# Designing a minibinder against a Cupriavidus monooxygenase

## The target and its site

The target is an antibiotic biosynthesis monooxygenase from Cupriavidus sp. SK-4. The sequence used here may be a single domain of it.

Target sequence: MGVNAMPGSGTVIMTTDLRIKENEEQAAIGILDALAASSRAEQGCVSYCYYRAKGDKATYFLLEKWEDKAAFARHRESAHLRSGLDALAALWELPPAFKAWIEA

Starting binder, 93 residues: KRRRYRLRTFKVRLELEKDGETEVYFLIYTPAIDDDVDEDDEDDLEELVEEVAREALEMFPYYFPRIKEDLKGASAEAKLSPDKNDLTLHVKQ

A model of the two together, with the target as the first chain:
């Protein structure tokens, strides 16, 4: 039996693995920095951060957490997401790999 | 009995048929699926494919904003490869 009907576990947690084309890493970092900054400023963004794989300049891990589905839905409609992903898509070498998560 | 889950990776190919042309997009999706799902059971597999297809289709407009309007309200014909690792979603405008 789970907790009550209105738990804080209604958050949206998503990860994205990205591999960036050789010599495009600095451009990708610039895009990710701008996207993360704009996303963190959104109402309902709990966290939005990215990391580079240790020892590999081309591999990145993005973690985003949104207060609820409505916050995530607004993020999906934002101009900064559209422009950021349009620009980033030109730089990735492999299809994005994503997973959805819940609080433990 | 408590539910147990396993991670299961699919390479998802989206075929978007539009104006007599087909555009192709890819995502890699690793859902957590119920460990009790038997991929050799026809009914279990059909149910898994339907769920994964729906979830993946919802995420294509996130990563590919340019096709967001084309996918709005869309449903897809889903086909799984013989090795069960490649999922093709076909959407016709």
């Amino acid at each position: 039996m789970g907790v009550n009907a209105m738990p804080g576990s209604g958050t949206v947690i998503m990860t994205t693995d990205l591999r960036i084309k050789e010599n495009e890493e600095q451009a990708a970092i610039g895009i990710l920095d701008a996207l993360a900054a704009s996303s963190r400023a959104e109402q309902g963004c709990v966290s939005y951060c990215y990391y580079r794989a240790k020892g590999d300049k081309a591999t990145y891990f993005l973690l985003e957490k949104w207060e609820d589905k409505a916050a995530f839905a607004r993020h999906r409609e934002s101009a900064h997401l559209r422009s950021g992903l349009d620009a980033l898509a030109a730089l990735w070498e492999l299809p994005p790999a994503f997973k959805a998560w819940i609080e433990a | 009995k408590r539910r147990r889950y396993r991670l299961r990776t699919f390479k998802v190919r989206l075929e978007l048929e539009k104006d007599g042309e087909t555009e192709v997009y890819f995502l890699i999706y690793t859902p957590a699926i119920d460990d009790d799902v038997d991929e050799d059971d026809e009914d279990d597999l059909e149910e898994l494919v339907e769920e994964v297809a729906r979830e993946a289709l919802e995420m294509f407009p996130y990563y590919f904003p340019r096709i967001k309007e084309d996918l709005k309200g869309a449903s897809a014909e889903a086909k799984l490869s013989p090795d069960k690792n490649d999922l093709t979603l076909h959407v016709k405008q």

The target's site spans strands (including M14, T16 and A97 to K99), helices (including F72, H75, R76, L81, R82 and L85) and loops (the N-terminus, W92, P95 and P96). The binder meets it mainly with its second strand, its first helix and the loop after that helix.

All structures and binding outcomes here are computed predictions, not measurements. Each round mutates the binder and compares it with the reference, the best design so far, beginning with the starting sequence.

## Round 1: Y63Q and K68L

Binder Y63, in the helix, hydrogen-bonds to target T16 and rests against T16, P96 and F98. Binder K68, in the loop, forms a salt bridge with target E77 but lies near the like-charged R82.

The double mutant is a much poorer predicted binder and cannot be placed reliably on the target. Losing the ring, the salt bridge or both could be responsible.

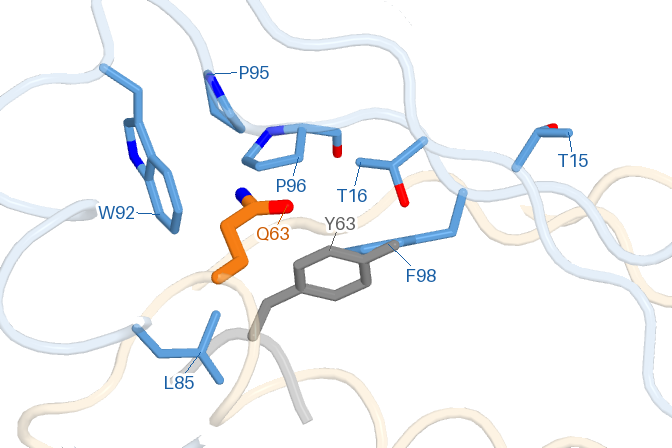
Y63Q near target T16, P96 and F98, with the old side chain gray, the new one orange and target residues blue. Throughout, dashed lines are the polar contacts of just the one model drawn; only those that persist from model to model count as bonds in the text.

## Round 2: R66P

Binder R66 sits in the loop, touching target D86.

Proline is predicted to be strongly deleterious, and no dependable pose emerges. It removes a positive charge beside an aspartate and, directly after binder P65, may also distort the loop.

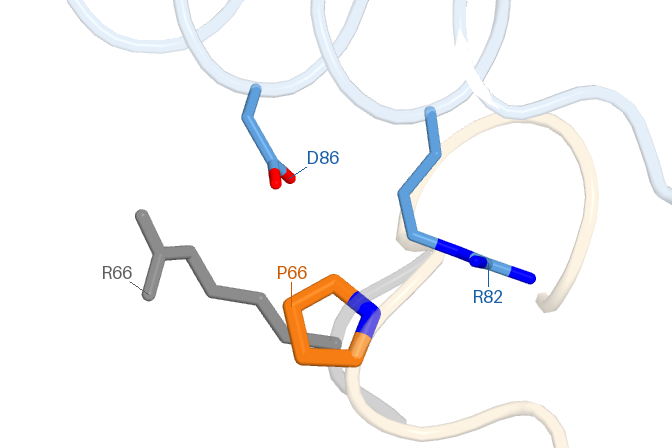
R66P with target R82 and D86.

## Round 3: M59I and Y62Q

In the binder helix, M59 touches target M14 and F98. Binder Y62 lies among target M14, F72, H75, R76 and L81, hydrogen-bonding to E64 and H75.

Together the mutations are predicted to be highly deleterious, leaving the binding mode uncertain. Glutamine probably cannot fill the tyrosine's space, and branched isoleucine may fit badly, but their effects are not separated.

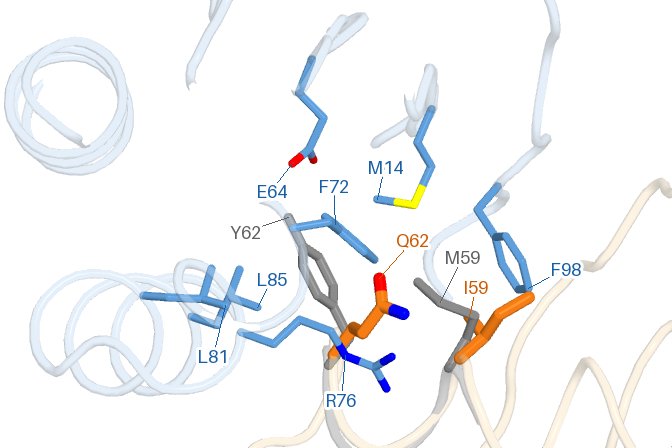
M59I and Y62Q, laid onto the earlier design's pose, near target M14, F72, R76 and F98.

## Round 4: I28W and F64L

Binder I28 touches target P95 and A97, and its backbone pairs with P96 and F98, joining the binder strand to the target's. Binder F64, in the loop, leans on target W92.

This variant is a far poorer predicted binder, with no trustworthy pose. Tryptophan may crowd the strand pairing, or leucine may be an inadequate partner for W92.

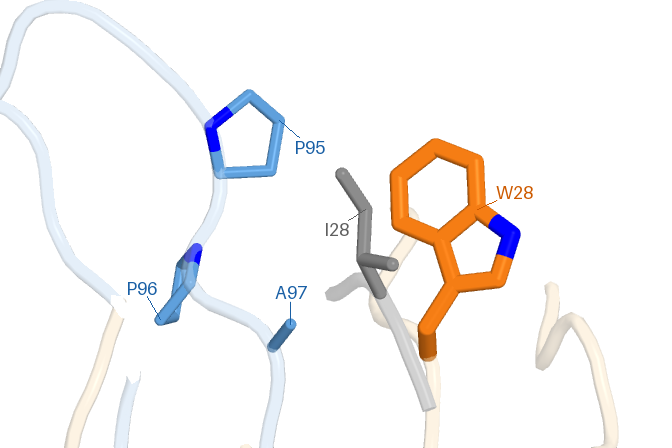
I28W beside target P95, P96 and A97.

## Round 5: M59T and F64Y

These mutations replace binder M59, which contacts target M14 and F98, and binder F64, which contacts target W92.

The pair is predicted to be severely deleterious, and the model finds no convincing complex. Short, polar threonine is the more drastic change and may leave a hydrophobic patch uncovered. The reference is still the starting design.

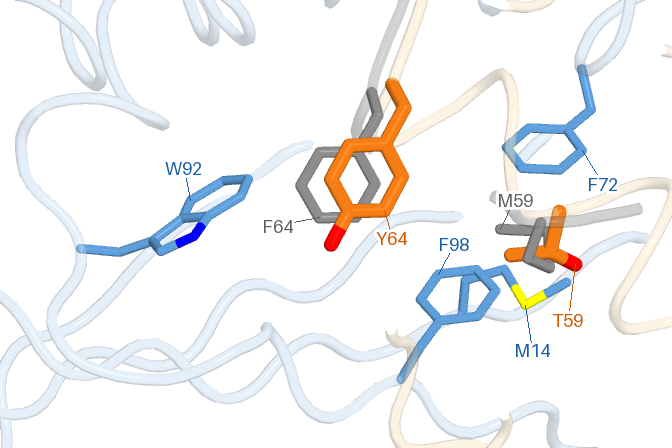
M59T and F64Y with target M14, F72, W92 and F98.

## Round 6: P65S

Binder P65, in the loop, sits against target R82 and L85.

Serine makes a much poorer predicted binder. It hydrogen-bonds to target D86 and the R82 backbone, and binder residues 32 to 34 gain contacts with the target's N-terminus. However, it loses L85, and binder I28 loses target P95. Added hydrogen bonds apparently do not make up for proline's nonpolar surface and rigidity.

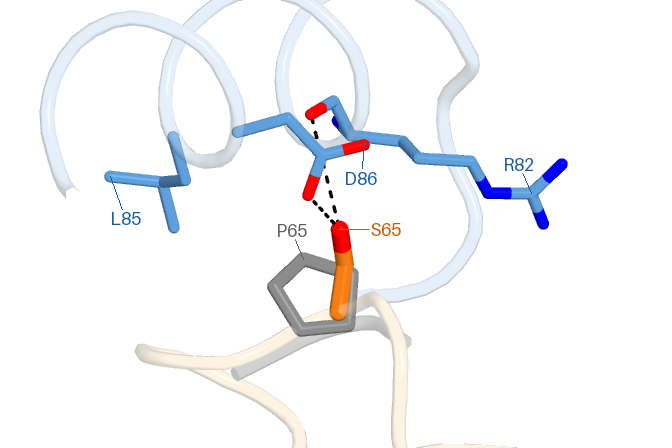
P65S with target R82, L85 and D86.

## Round 7: L7E and F64Y

Binder L7, on the first strand, has no persistent target contact. Binder F64 touches target W92.

The combination is predicted to be beneficial and becomes the reference. E7 forms a salt bridge with target K99, Y64 keeps the W92 contact, and binder P65 now also reaches target D86. The charge pair is a plausible cause, though neither mutation is tested alone. Tyrosine is evidently acceptable at 64, which points to M59T as the problem in round 5.

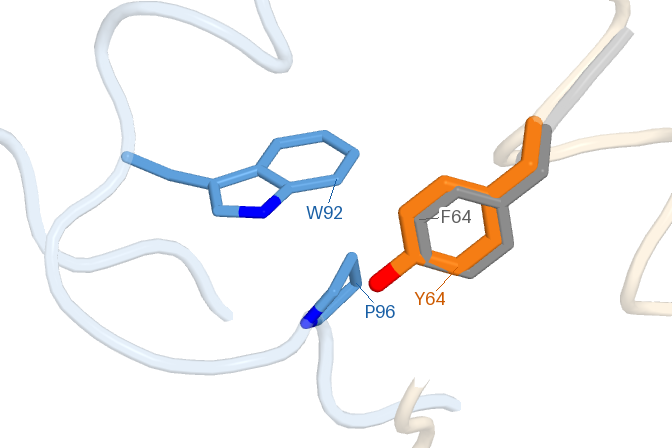
F64Y near target W92 and P96.

## Round 8: E58Y and P65I

Binder E58, in the helix, hydrogen-bonds through its backbone to target R76. Binder P65 touches target R82, L85 and D86.

The result is a far poorer predicted binder, and its pose shifts. Y58 keeps the hydrogen bond and adds side-chain contact with R76, whereas I65 retains only R82. As with serine, replacing the proline loses L85, suggesting that hydrophobicity alone is not enough there.

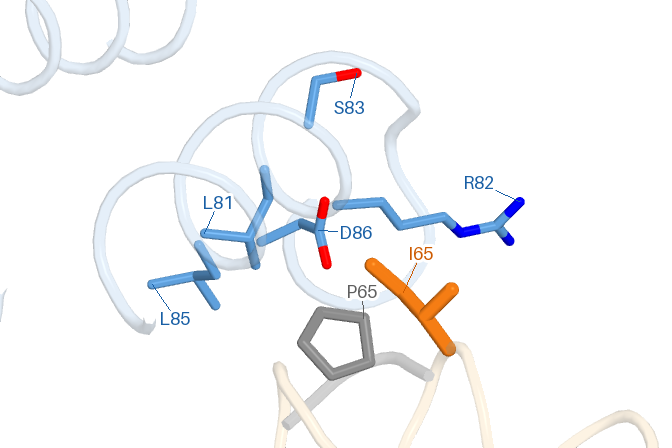
P65I with target L81, R82, L85 and D86.

## Round 9: F26E and I28V

On the binder's second strand, F26 touches target P95. Binder I28 touches target A97 and pairs with the P96 and F98 backbone.

This variant is a better predicted binder, so both mutations enter the reference. E26 and V28 make the same contacts as their predecessors, so contacts do not explain the gain.

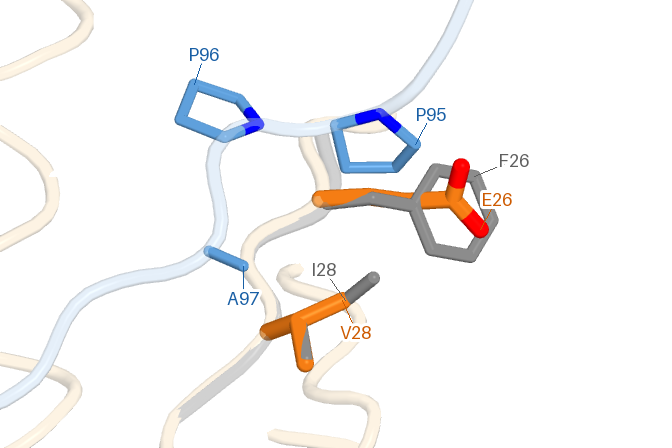
I28V and F26E along target P95, P96 and A97.

## Round 10: E58Y

Binder E58 still contributes only its backbone hydrogen bond to target R76.

On its own, tyrosine is predicted to be beneficial, and it joins the reference. It keeps that bond and contacts target V3, N4, F72 and R76. Binder E55 now touches target G2 and hydrogen-bonds to the V3 and N4 backbone, although binder L27 loses target P96. The ring seems to help settle the target's N-terminus against the helix. In hindsight, P65I is the likely liability in round 8.

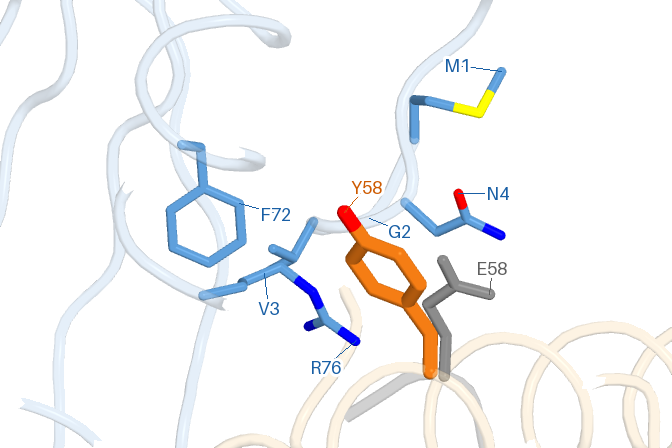
E58Y among target V3, N4, F72 and R76.

## Round 11: P61G and Y64F

Binder P61, in the helix, only grazes target R76. Binder Y64 contacts target A89 and W92.

The changes are predicted to be deleterious. Both new residues keep those contacts and binder K68 gains some with target R76 and E77, but binder E55 loses its hold on G2 to N4. Glycine may loosen the helix, or the tyrosine hydroxyl may matter indirectly.

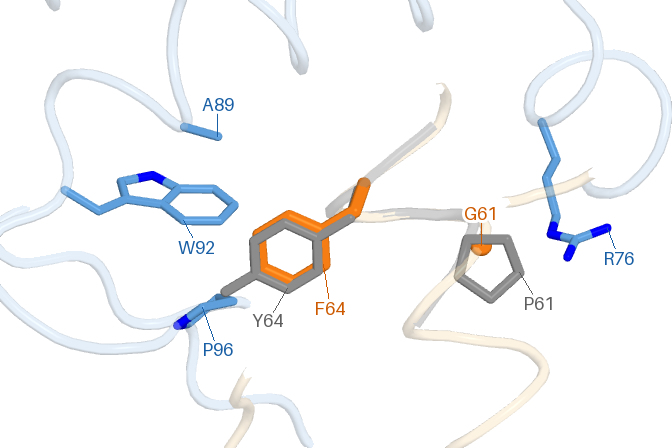
Y64F and P61G near target R76, A89 and W92.

## Round 12: V28F and E55L

Binder V28 pairs with the target strand and touches its A97. Binder E55 contacts target G2 and N4 and hydrogen-bonds to the V3 and N4 backbone.

The mutant is a poorer predicted binder. F28 preserves the pairing and adds target P95, while L55 turns to target M6 and F98. Binder Y58 loses target N4, and binder M59 loses target V3. Leucine's side chain cannot hydrogen-bond, which may release the N-terminus, though F28 could share the blame.

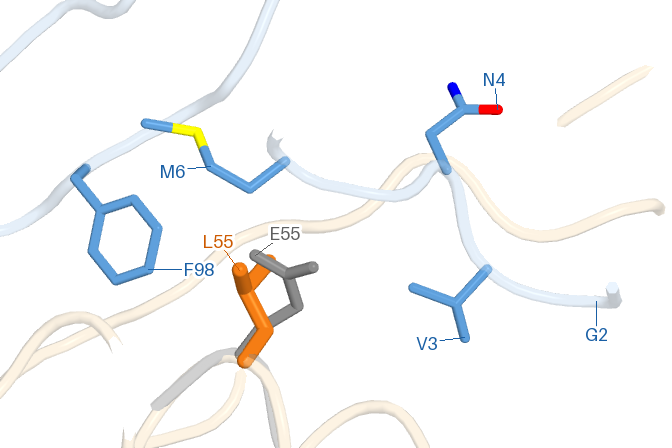
E55L with target G2, V3, N4, M6 and F98.

## Round 13: Y62G

Binder Y62 hydrogen-bonds to target E64 and H75 and nestles against F72, H75, R76 and L81.

Removing this side chain is predicted to be highly deleterious, and no reliable pose remains. This single mutation marks Y62 as a likely anchor, consistent with round 3, although glycine may also weaken the helix.

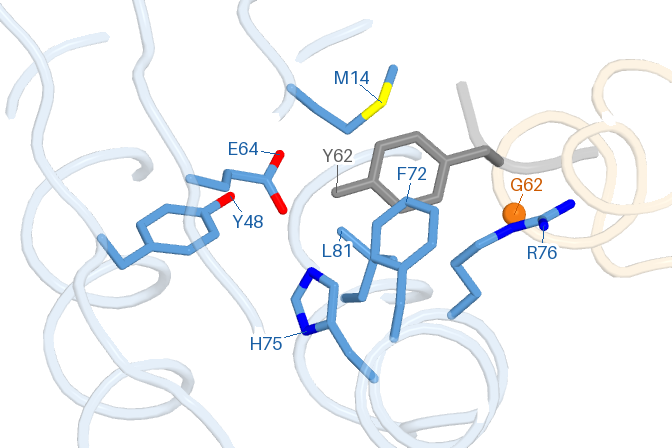
Y62G amid target E64, F72, H75, R76 and L81.

## Round 14: V28T and R54E

Binder V28 lies against target A97 in the strand pairing. Binder R54, in the helix, just brushes target N4.

These mutations give a poorer predicted binder. T28 keeps valine's contacts, while E54 makes no lasting ones. Target G2 to N4 lose binder E55 and engage binder residues 32 to 34 instead. A negative charge next to E55 may disturb that arrangement, or threonine may be too polar beside A97.

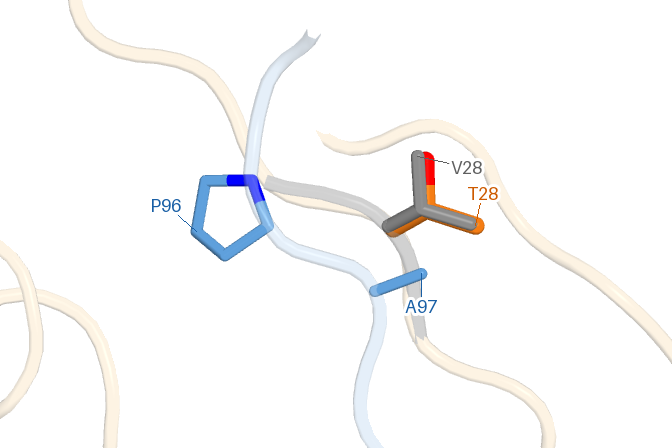
V28T beside target P96 and A97.

## Round 15: T30Q and P65K

Binder T30, on the second strand, pairs with the backbone of target F98 and touches K99. Binder P65 rests on target R82 and L85.

The predicted effect is strongly deleterious. Q30 keeps threonine's contacts. K65 touches target L81 and R82 and hydrogen-bonds to the R76 backbone but loses L85, while binder E55 loses the target's N-terminus. Proline replacement is again the likelier cause, perhaps compounded by a positive charge near R82.

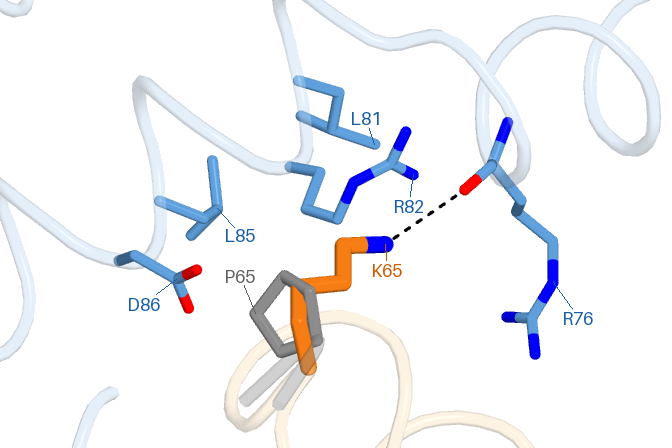
P65K with target R76, L81, R82 and L85.

## Round 16: Y58E and Y64F

Binder Y58 contacts target V3, N4, F72 and R76, and binder Y64 contacts target A89 and W92.

Reverting both yields a poorer predicted binder. E58 keeps only the backbone bond to R76, and F64 only W92. Binder E55 also loses target N4, and binder K68 its bond to the R76 backbone. Given round 10, the missing ring at 58 probably explains at least part of the decline.

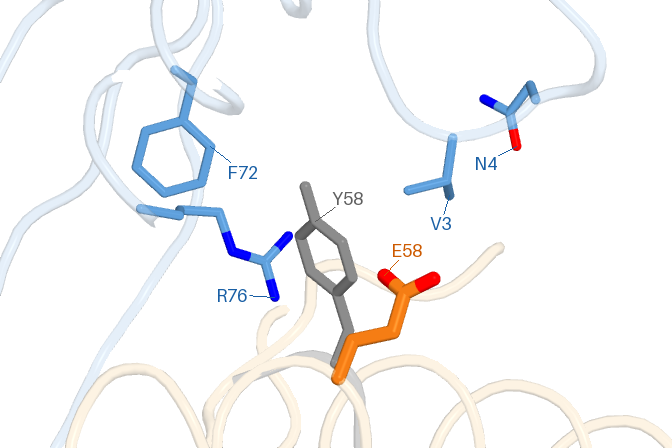
Y58E near target V3, N4, F72 and R76.

## Round 17: E26Q and Y63Q

Binder E26 touches target P95. Binder Y63 hydrogen-bonds to target T16 and fits against T16, W92, P96 and F98.

The variant is a much poorer predicted binder, without a credible pose. Y63Q accompanies the same collapse in round 1, so the lost ring is the main suspect, though it is never tested alone.

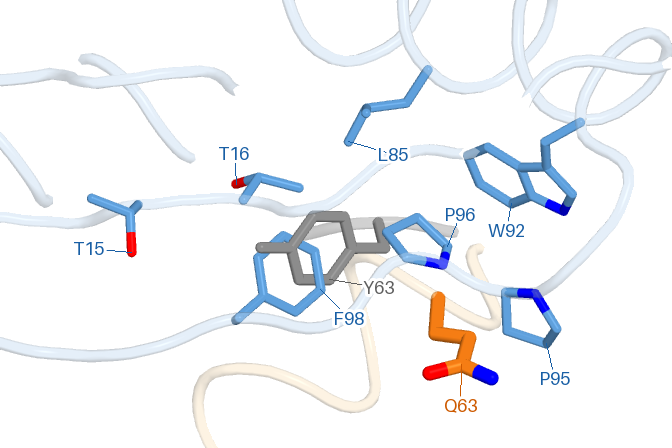
Y63Q among target T16, W92, P96 and F98.

## Round 18: E7L and Y58E

Binder E7 forms the salt bridge with target K99, and binder Y58 spans target V3, N4, F72 and R76.

Undoing both is predicted to be deleterious. L7 has no stable contact, E58 retains only its backbone bond, and binder E55 and M59 lose target V3. This fits the earlier gains without isolating the salt bridge's contribution.

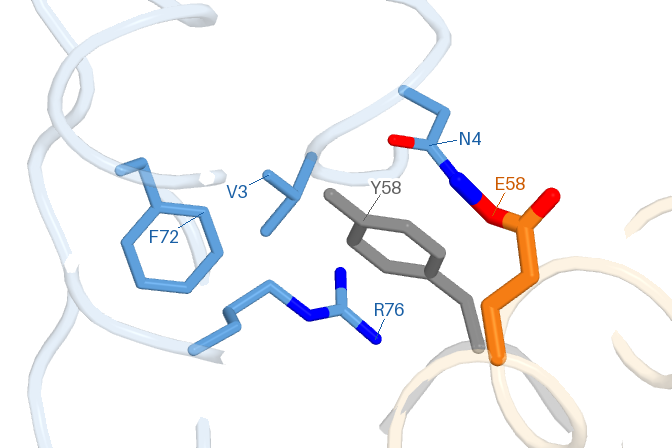
Y58E with target V3, N4, F72 and R76.

## The final design

The best design is the reference from round 10, carrying L7E, F26E, I28V, E58Y and F64Y. It is a far better predicted binder than the start, and its interface is modeled with confidence.

Final sequence: KRRRYRERTFKVRLELEKDGETEVYELVYTPAIDDDVDEDDEDDLEELVEEVAREALYMFPYYYPRIKEDLKGASAEAKLSPDKNDLTLHVKQ

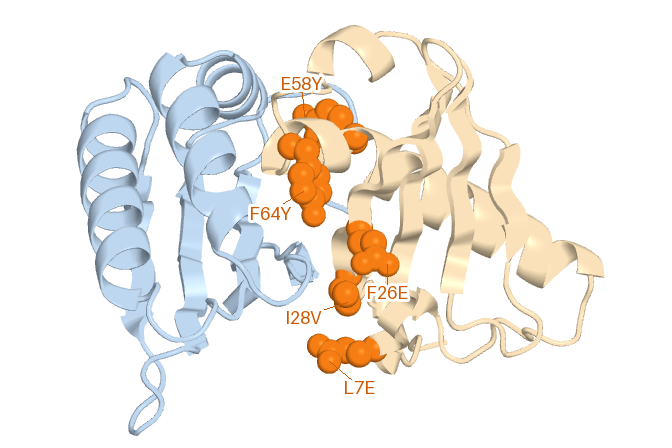
The final complex, with the target pale blue, the binder pale orange and side chains that differ from the start as orange spheres.

## What this target wants

The predictions favor an aromatic-rich binder helix and loop. Y62 reaches target E64, F72 and H75; Y63 covers target T16, P96 and F98; Y58 links target F72 and R76 to the N-terminus; and Y64 meets target W92. Y58 and Y62 have direct support from single mutations. Methionine at binder 59 appears to suit target M14 and F98, and the loop favors P65 against target L85, followed by R66 rather than another proline.

The models also favor backbone pairing of binder 28 and 30 with target P96 and F98, with a compact, nonpolar valine at 28. With less certain support, they favor glutamate at binder 7 for target K99 and at binder 55 for the N-terminal backbone.

The predictions disfavor removing the helix tyrosines, replacing P65, putting branched residues at 59 or putting bulky rings at 28, although the last two occur only in double mutants. Extra hydrogen bonds seem a poor trade for these well-fitted side chains.